# Mutations in a minibinder against a DUF3833 domain-containing protein

A tryptophan on a loop marked the binding site of the target, a DUF3833 domain-containing protein from the SAR116 cluster. The site also included hydrophobic strand residues and several arginines. All structures and outcomes here were computed, so each change in binding was a prediction rather than a measurement.

Target sequence: MAFDPCQYFDGQFKATGCFIDRKGVIRRRFDVDIVATPQANGFVLDEDFLYDDGETESRRWIVTKTADHHFTGKADGVIGEAAGYIDGNALIWRYQFALPVGKRKINIRFDDVMVEQPDGVLVNRARLTKWGIWVGDVLISFHPQK

Starting binder sequence: DYDDLDYSREEIERLMDLLREVVEEVERTGSYKAFRRITDRHLDIFFDVADAVFAKGKSKEIAEKYGDLLTKFLRLFVPVYVFGALRKQ

Here is the predicted structure of the unmutated complex.
């Protein structure tokens, strides 16, 4: 059966993850508290990040189902819209994000594959590129809460 | 090729030589001190040149001469100062 994000993302989740560079060095770790709220034609994710250096960040995704197995998403910092589609047990999710660096913003492309496990854990690898140059990956797992 | 950018050929070449020096210092010693200082001062030029080479497919002379250097710059800068800079707090 295909993964259904509109049914999956309802309620609370805890996520944990890291950024790993191309040489295998862990550059940052983080936890995320997530509240997923169903909508008539999609869902909203409210994400509260806590990084291993104590910094915090919040992000809100508004995800819209545009056709069977197809989605778009908006969040502050995302260039245009994220695009997604379902491939069996996976959600393929692609976007560019403007990351602040001093007074400048740098656009990084994220290519995510989010795979639903039989127990309901969602495992995600995001491949990060700049101008087609691989700069690292994000690994993250989502754990449904009651 | 150089005419795609708002900088003189002499300025671009001087700054690429400087970038090479600080990239090689990171590779040789592991120290980011000079790299951080130079990239803080000249970040706009380094990213403008990289954008011309990688995003626009312009500046073929620069791409041939400095493409590998600009790739190294990006691969040192982004993981450490975009994603990992907060680990030093």
């Amino acid at each position: 059966m295909a993964f259904d994000p509109c049914q999956y993302f309802d309620g609370q989740f805890k996520a944990t993850g890291c950024f790993i560079d191309r040489k295998g060095v862990i550059r940052r770790r983080f936890d995320v508290d997530i509240v997923a709220t169903p909508q008539a034609n999609g869902f909203v994710l409210d994400e509260d990040f806590l990084y291993d250096d104590g910094e915090t960040e919040s992000r809100r995704w508004i995800v819209t189902k545009t056709a069977d197995h197809h989605f778009t998403g908006k969040a502050d910092g995302v260039i245009g819209e994220a695009a997604g589609y379902i491939d069996g047990n996976a959600l393929i999710w692609r976007y560019q994000f403007a990351l602040p660096v001093g007074k400048r913003k740098i656009n990084i492309r994220f290519d995510d594959v989010m795979v639903e496990q039989p127990d309901g854990v969602l495992v995600n690898r995001a491949r990060l590129t700049k101008w087609g140059i691989w700069v690292g990956d994000v690994l993250i797992s989502f754990h449904p809460q009651k | 090729d150089y005419d795609d950018l708002d900088y003189s050929r002499e300025e671009i070449e001087r700054l690429m030589d400087l970038l090479r020096e600080v990239v090689e210092e990171v590779e040789r010693t592991g120290s980011y001190k000079a790299f951080r200082r130079i990239t803080d001062r000249h970040l706009d030029i380094f990213f403008d040149v990289a954008d011309a080479v990688f995003a626009k497919g312009k500046s073929k002379e620069i791409a041939e001469k400095y493409g590998d250097l600009l790739t190294k710059f990006l691969r040192l800068f982004v993981p450490v100062y975009v994603f990992g800079a907060l680990r030093k707090q």

The 89-residue binder met the tryptophan, target W131, mainly through helix 3, while helix 4 lay against the strands. Each candidate was made from the incumbent, the best design at that point. Target residues are identified as such below; all others belong to the binder.

## F47E, F77H and Q89K

The predicted affinity of this candidate came out far behind that of the incumbent. In helix 3, F47 had rested against target R104, I106 and W131, and in helix 4, F77 had met target V101. Loop residue Q89 had no stable partner. The candidate could not be placed reliably on the target. Replacing phenylalanines with polar residues probably cost hydrophobic packing, although no mutation was isolated.

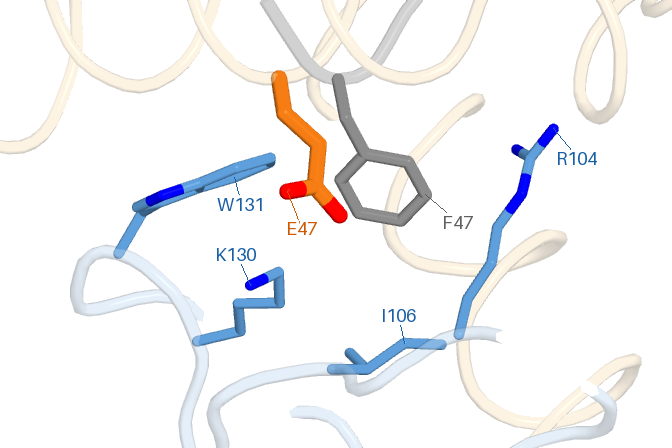
Binder F47E, with the old side chain in gray, the new one in orange, and target R104, I106, K130 and W131 in blue. Dashes in these pictures mark polar contacts in a single prediction; a bond that most other predictions lack is treated as absent in the text.

## A55S and L74N

For this pair, the predicted outcome was a large loss of affinity. In helix 4, L74 had packed against target K130, W131, I133 and V135. Asparagine added a hydrogen bond to the target K130 backbone but lost target V135, while S55 in helix 3 let go of target W131. The new bond may have been poor compensation for a polar amide in largely nonpolar surroundings.

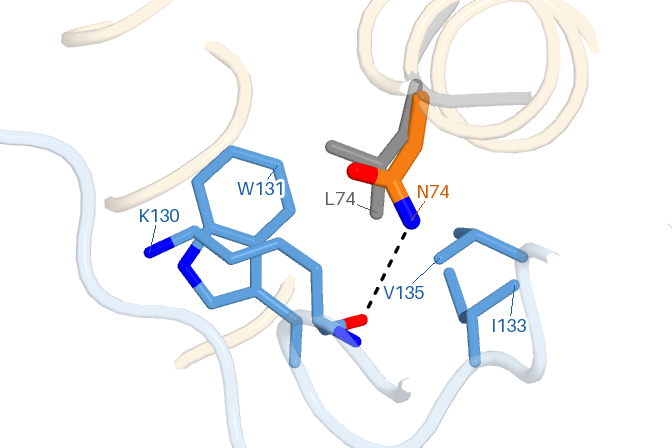
Binder L74N with target K130, W131, I133 and V135.

## V78E and L86Q

Next to the incumbent, this candidate was predicted to bind far worse. In helix 4, V78 had touched target I108 and V135, whereas glutamate lay against target F19 in a shifted pose. In the following loop, Q86 lost the leucine's contact with target R28. Burying a carboxylate among hydrophobic residues was a plausible cost.

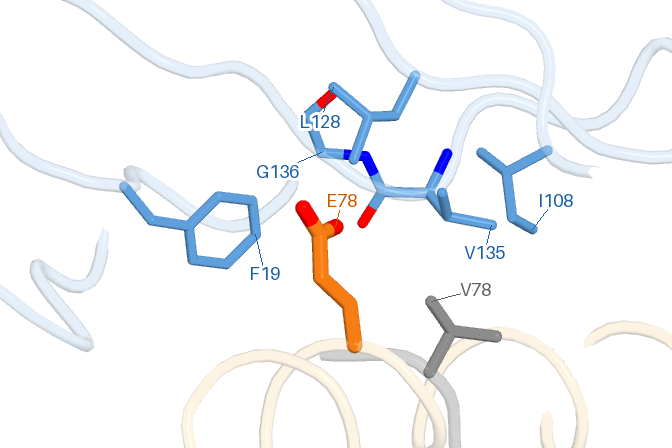
Binder V78E with target F19, I108, L128 and V135.

## D44Q and D51W

These helix 3 mutations seemed unfavorable to modelled binding. Q44 gave up the aspartate's salt bridge and only grazed target R104, while W51 contacted target W131 as D51 had. The binder shifted, and L43 and F47 also lost target R104. The larger ring apparently did not make up for the looser hold on that arginine.

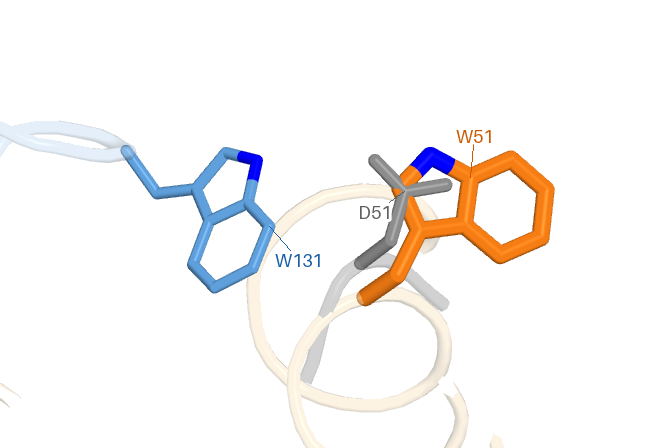
Binder D51W with target W131.

## V82L

Set against the incumbent, V82L came out behind in computed affinity. This helix 4 position kept target L99 and exchanged target V101 for target L128. Neighboring F83 lost target L99 but gained contact with target R28, including a backbone hydrogen bond. The longer side chain may have disturbed packing in this particular pose, but the contacts did not clearly explain the loss.

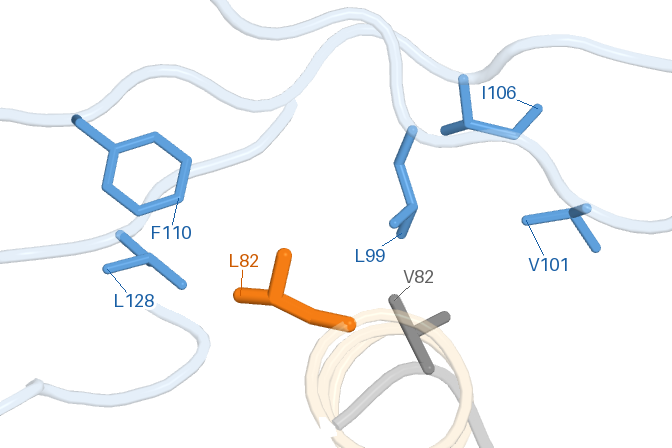
Binder V82L with target L99, V101, I106, F110 and L128.

## T71I, R75V and K88R

The prediction for this candidate was a gain of affinity, and it became the incumbent. In helix 4, R75 had sat close to the like charge of target R22. Valine gave up a hydrogen bond to the target W134 backbone and packed against target D21, R22 and V135. Nearby, I71 kept target I133 and added target R22, while loop position 88, previously unengaged, formed a salt bridge with target E55. The pose also shifted. Reduced repulsion, added packing and the new ion pair could each have contributed.

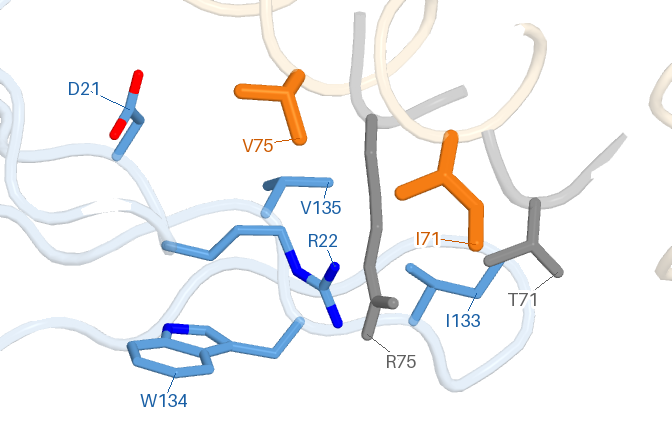
Binder R75V and T71I with target D21, R22, I133, W134 and V135.

## P79L and V82L

This candidate was expected to bind better than the incumbent, and both mutations were carried forward. In helix 4, P79 had touched target F19 and R27, whereas leucine lay along target R27 and R28, whose aliphatic stems can accept nonpolar packing. V82 had only brushed the strands in the incumbent, but L82 reached target F97 and L99. Because V82L alone had been unfavorable earlier, its effect may have depended on the shifted pose or on L79, or P79L may have outweighed it.

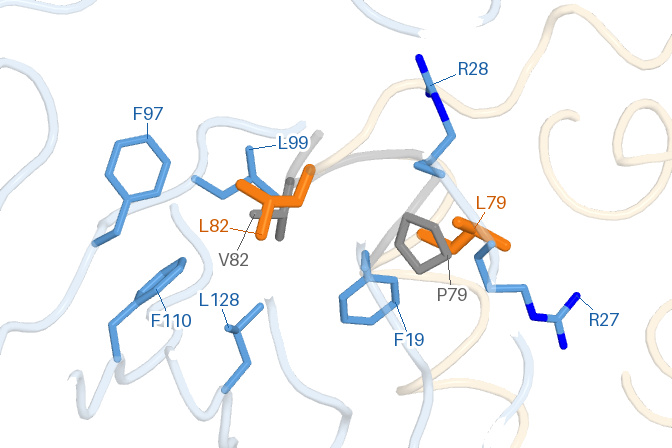
Binder P79L and V82L with target F19, R27, R28, F97 and L99.

## F47N, L74D and F77L

Placed in the incumbent, these mutations appeared detrimental to predicted binding. N47 traded packing against target I106 and W131 for contact with target R104 and a hydrogen bond to the target V101 backbone. D74 formed a salt bridge with target R104 and a hydrogen bond with target W131, but lost target I133 and V135. L77 lost target L99. As the binder moved, D44 and D48 surrendered their salt bridges to target R104, so the new polar contacts seemingly displaced more useful interactions.

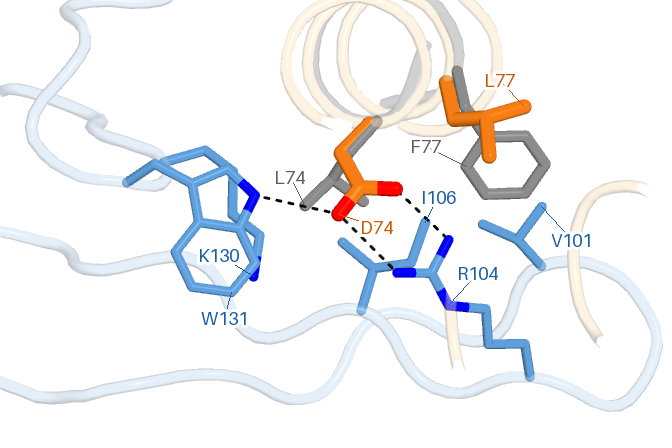
Binder L74D and F77L, with the old binder laid onto the new pose, beside target V101, R104, I106, K130 and W131.

## A55S

The predicted affinity of A55S came out about even with the incumbent, which was retained. Alanine had packed against target W131, and serine only skimmed it. That contact appeared dispensable, pointing to L74N as the likelier cause of the earlier paired loss, albeit in a different background.

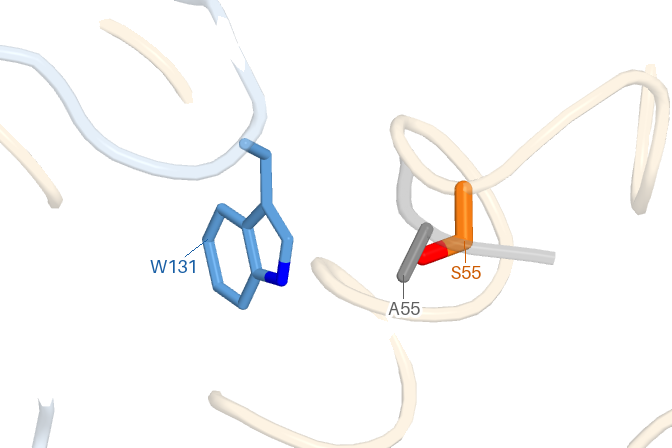
Binder A55S with target W131.

## D48E, F77L and F83V

Here the computed outcome was a loss of affinity. F83 had contacted target F19, L128 and V138, whereas valine met only target R28, keeping the backbone hydrogen bond. L77 no longer reached target L99, and E48 lost the salt bridge to target R104 despite retaining its charge. The smaller side chains at 77 and 83 probably covered the strands less well, although the lost ion pair could also have mattered.

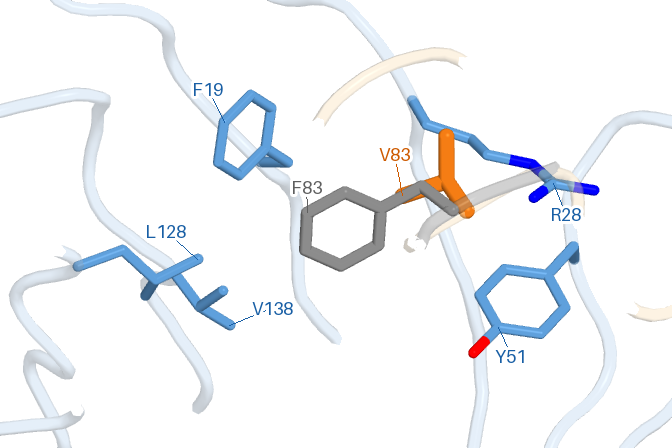
Binder F83V with target F19, R28, Y51, L128 and V138.

## F47M and Y81F

This candidate was modelled as binding about as well as the incumbent and was not adopted. M47 preserved contact with target I106 and W131 and added target R104. In helix 4, F81 kept target V101 and added target L99. Both positions seemed to tolerate another large nonpolar side chain, though extra contacts brought no evident benefit.

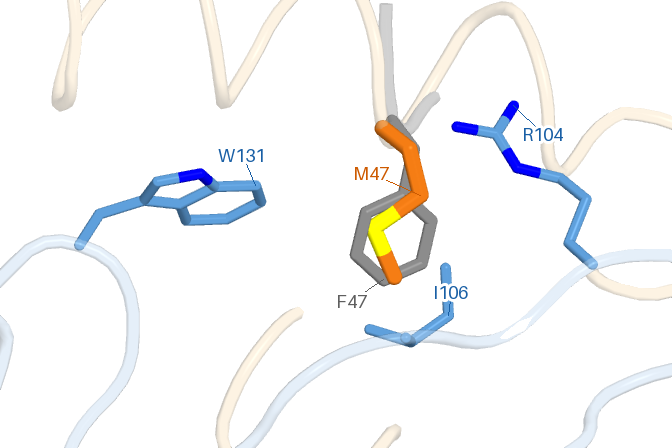
Binder F47M with target R104, I106 and W131.

## L79E

On its own, L79E seemed strongly unfavorable to predicted binding. Glutamate formed a salt bridge with target R27, but lost the leucine's packing against target R28 and sat near the negatively charged target D21. I71 also lost target R22. Repulsion and the cost of desolvating the carboxylate probably outweighed the ion pair.

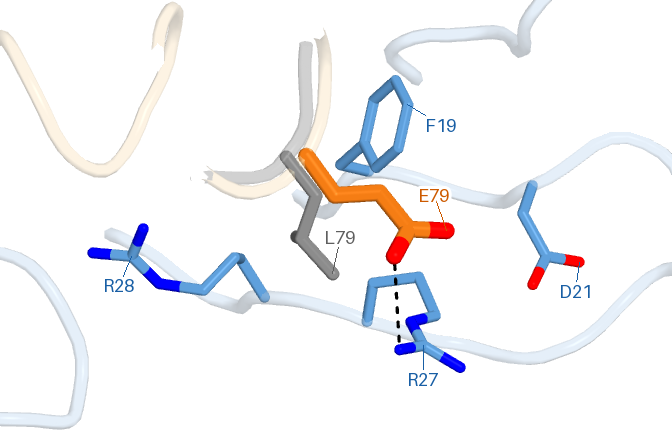
Binder L79E with target F19, D21, R27 and R28.

## D40L

In predicted affinity, D40L came out ahead and became the incumbent. Aspartate at this helix 3 position had made no lasting contact, whereas leucine settled against target V101 and G102. D44 gained a backbone hydrogen bond to target R104, and L82 reached target F110, although L74 lost target I133. The gain plausibly came from extending the hydrophobic interface to an unused position.

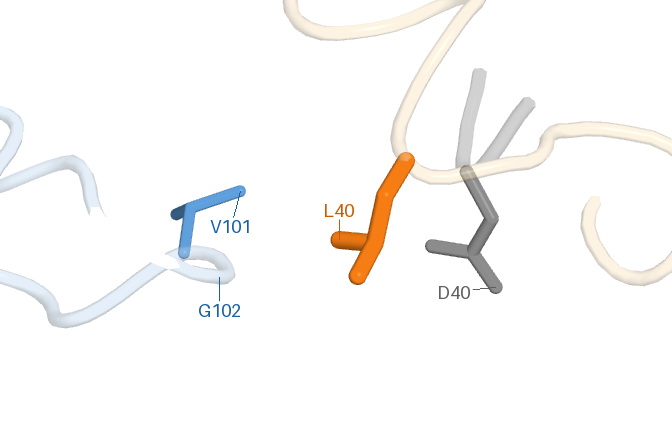
Binder D40L with target V101 and G102.

## L74G

For L74G, a large loss of affinity was predicted. Leucine had lain against target K130, W131 and V135, and glycine held none of them. A new contact between F46 and target W131 did not compensate. Glycine can also destabilize a helix, but the asparagine and aspartate candidates suggested a shared explanation, the loss of nonpolar bulk at 74.

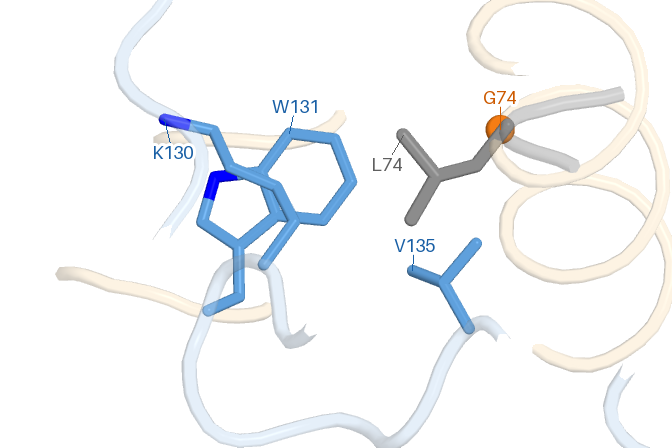
Binder L74G with target K130, W131 and V135.

## D44E and R87A

This candidate and the incumbent were predicted to bind about equally well, so the incumbent stayed. D44 had formed a salt bridge with target R104, and loop residue R87 another with target E55. Their replacements scarcely reached those partners. These ion pairs appeared to add little, perhaps because water competed for them or neighboring charges could substitute.

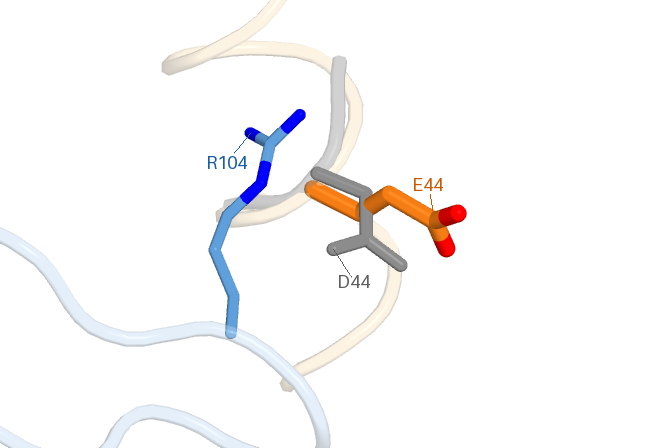
Binder D44E with target R104.

## I71V, Y81Q and A85D

Together these mutations appeared highly unfavorable to computed binding. V71 kept target I133 but lost target R22, while Q81 still touched target V101. Loop residue A85 had rested on target R28, whereas aspartate lay just within reach of target D53. L40 also lost target V101 and G102. Reduced nonpolar surface and the approach of like charges were possible causes that could not be separated.

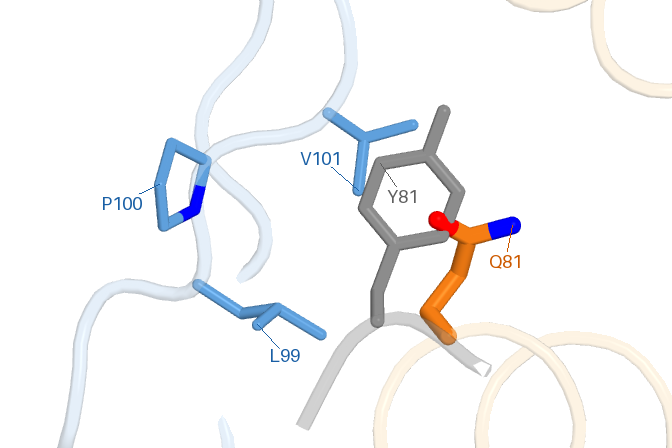
Binder Y81Q with target L99, P100 and V101.

## D40L, T71I, R75V, P79L, V82L and K88R combined

The best design overall carried these six mutations. It was predicted to bind far better than the starting design, with a confidently modelled interface.

Final binder sequence: DYDDLDYSREEIERLMDLLREVVEEVERTGSYKAFRRITLRHLDIFFDVADAVFAKGKSKEIAEKYGDLLIKFLVLFVLVYLFGALRRQ

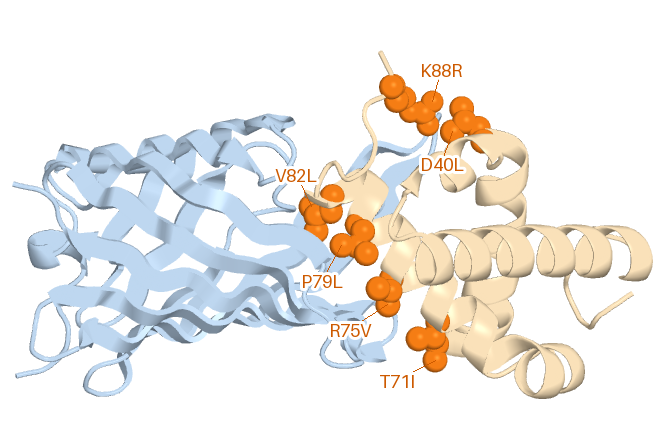
The whole final complex, with the target in pale blue, the binder in pale orange and side chains that differ from the start as orange spheres.

The predictions favored a broad nonpolar face across helices 3 and 4. Beside target W131, they favored leucine at 74 and a large hydrophobic residue, phenylalanine or methionine, at 47. Leucine suited position 79 against target R27, and position 40 against target V101 and G102. Along the strands, the preferred set was F77, V78, an aromatic residue at 81 and F83, with L82 accepted alongside L79. Near target R22, the favored design had uncharged I71 and V75. Single mutations supported the choices at 40, 74 and 79, while the others rested on combined changes.

Salt bridges to target R104 and E55 accompanied this face, but some were dispensable. The predictions argued against shrinking the central hydrophobic side chains or making them polar or charged, even where the replacement offered a new hydrogen bond or salt bridge.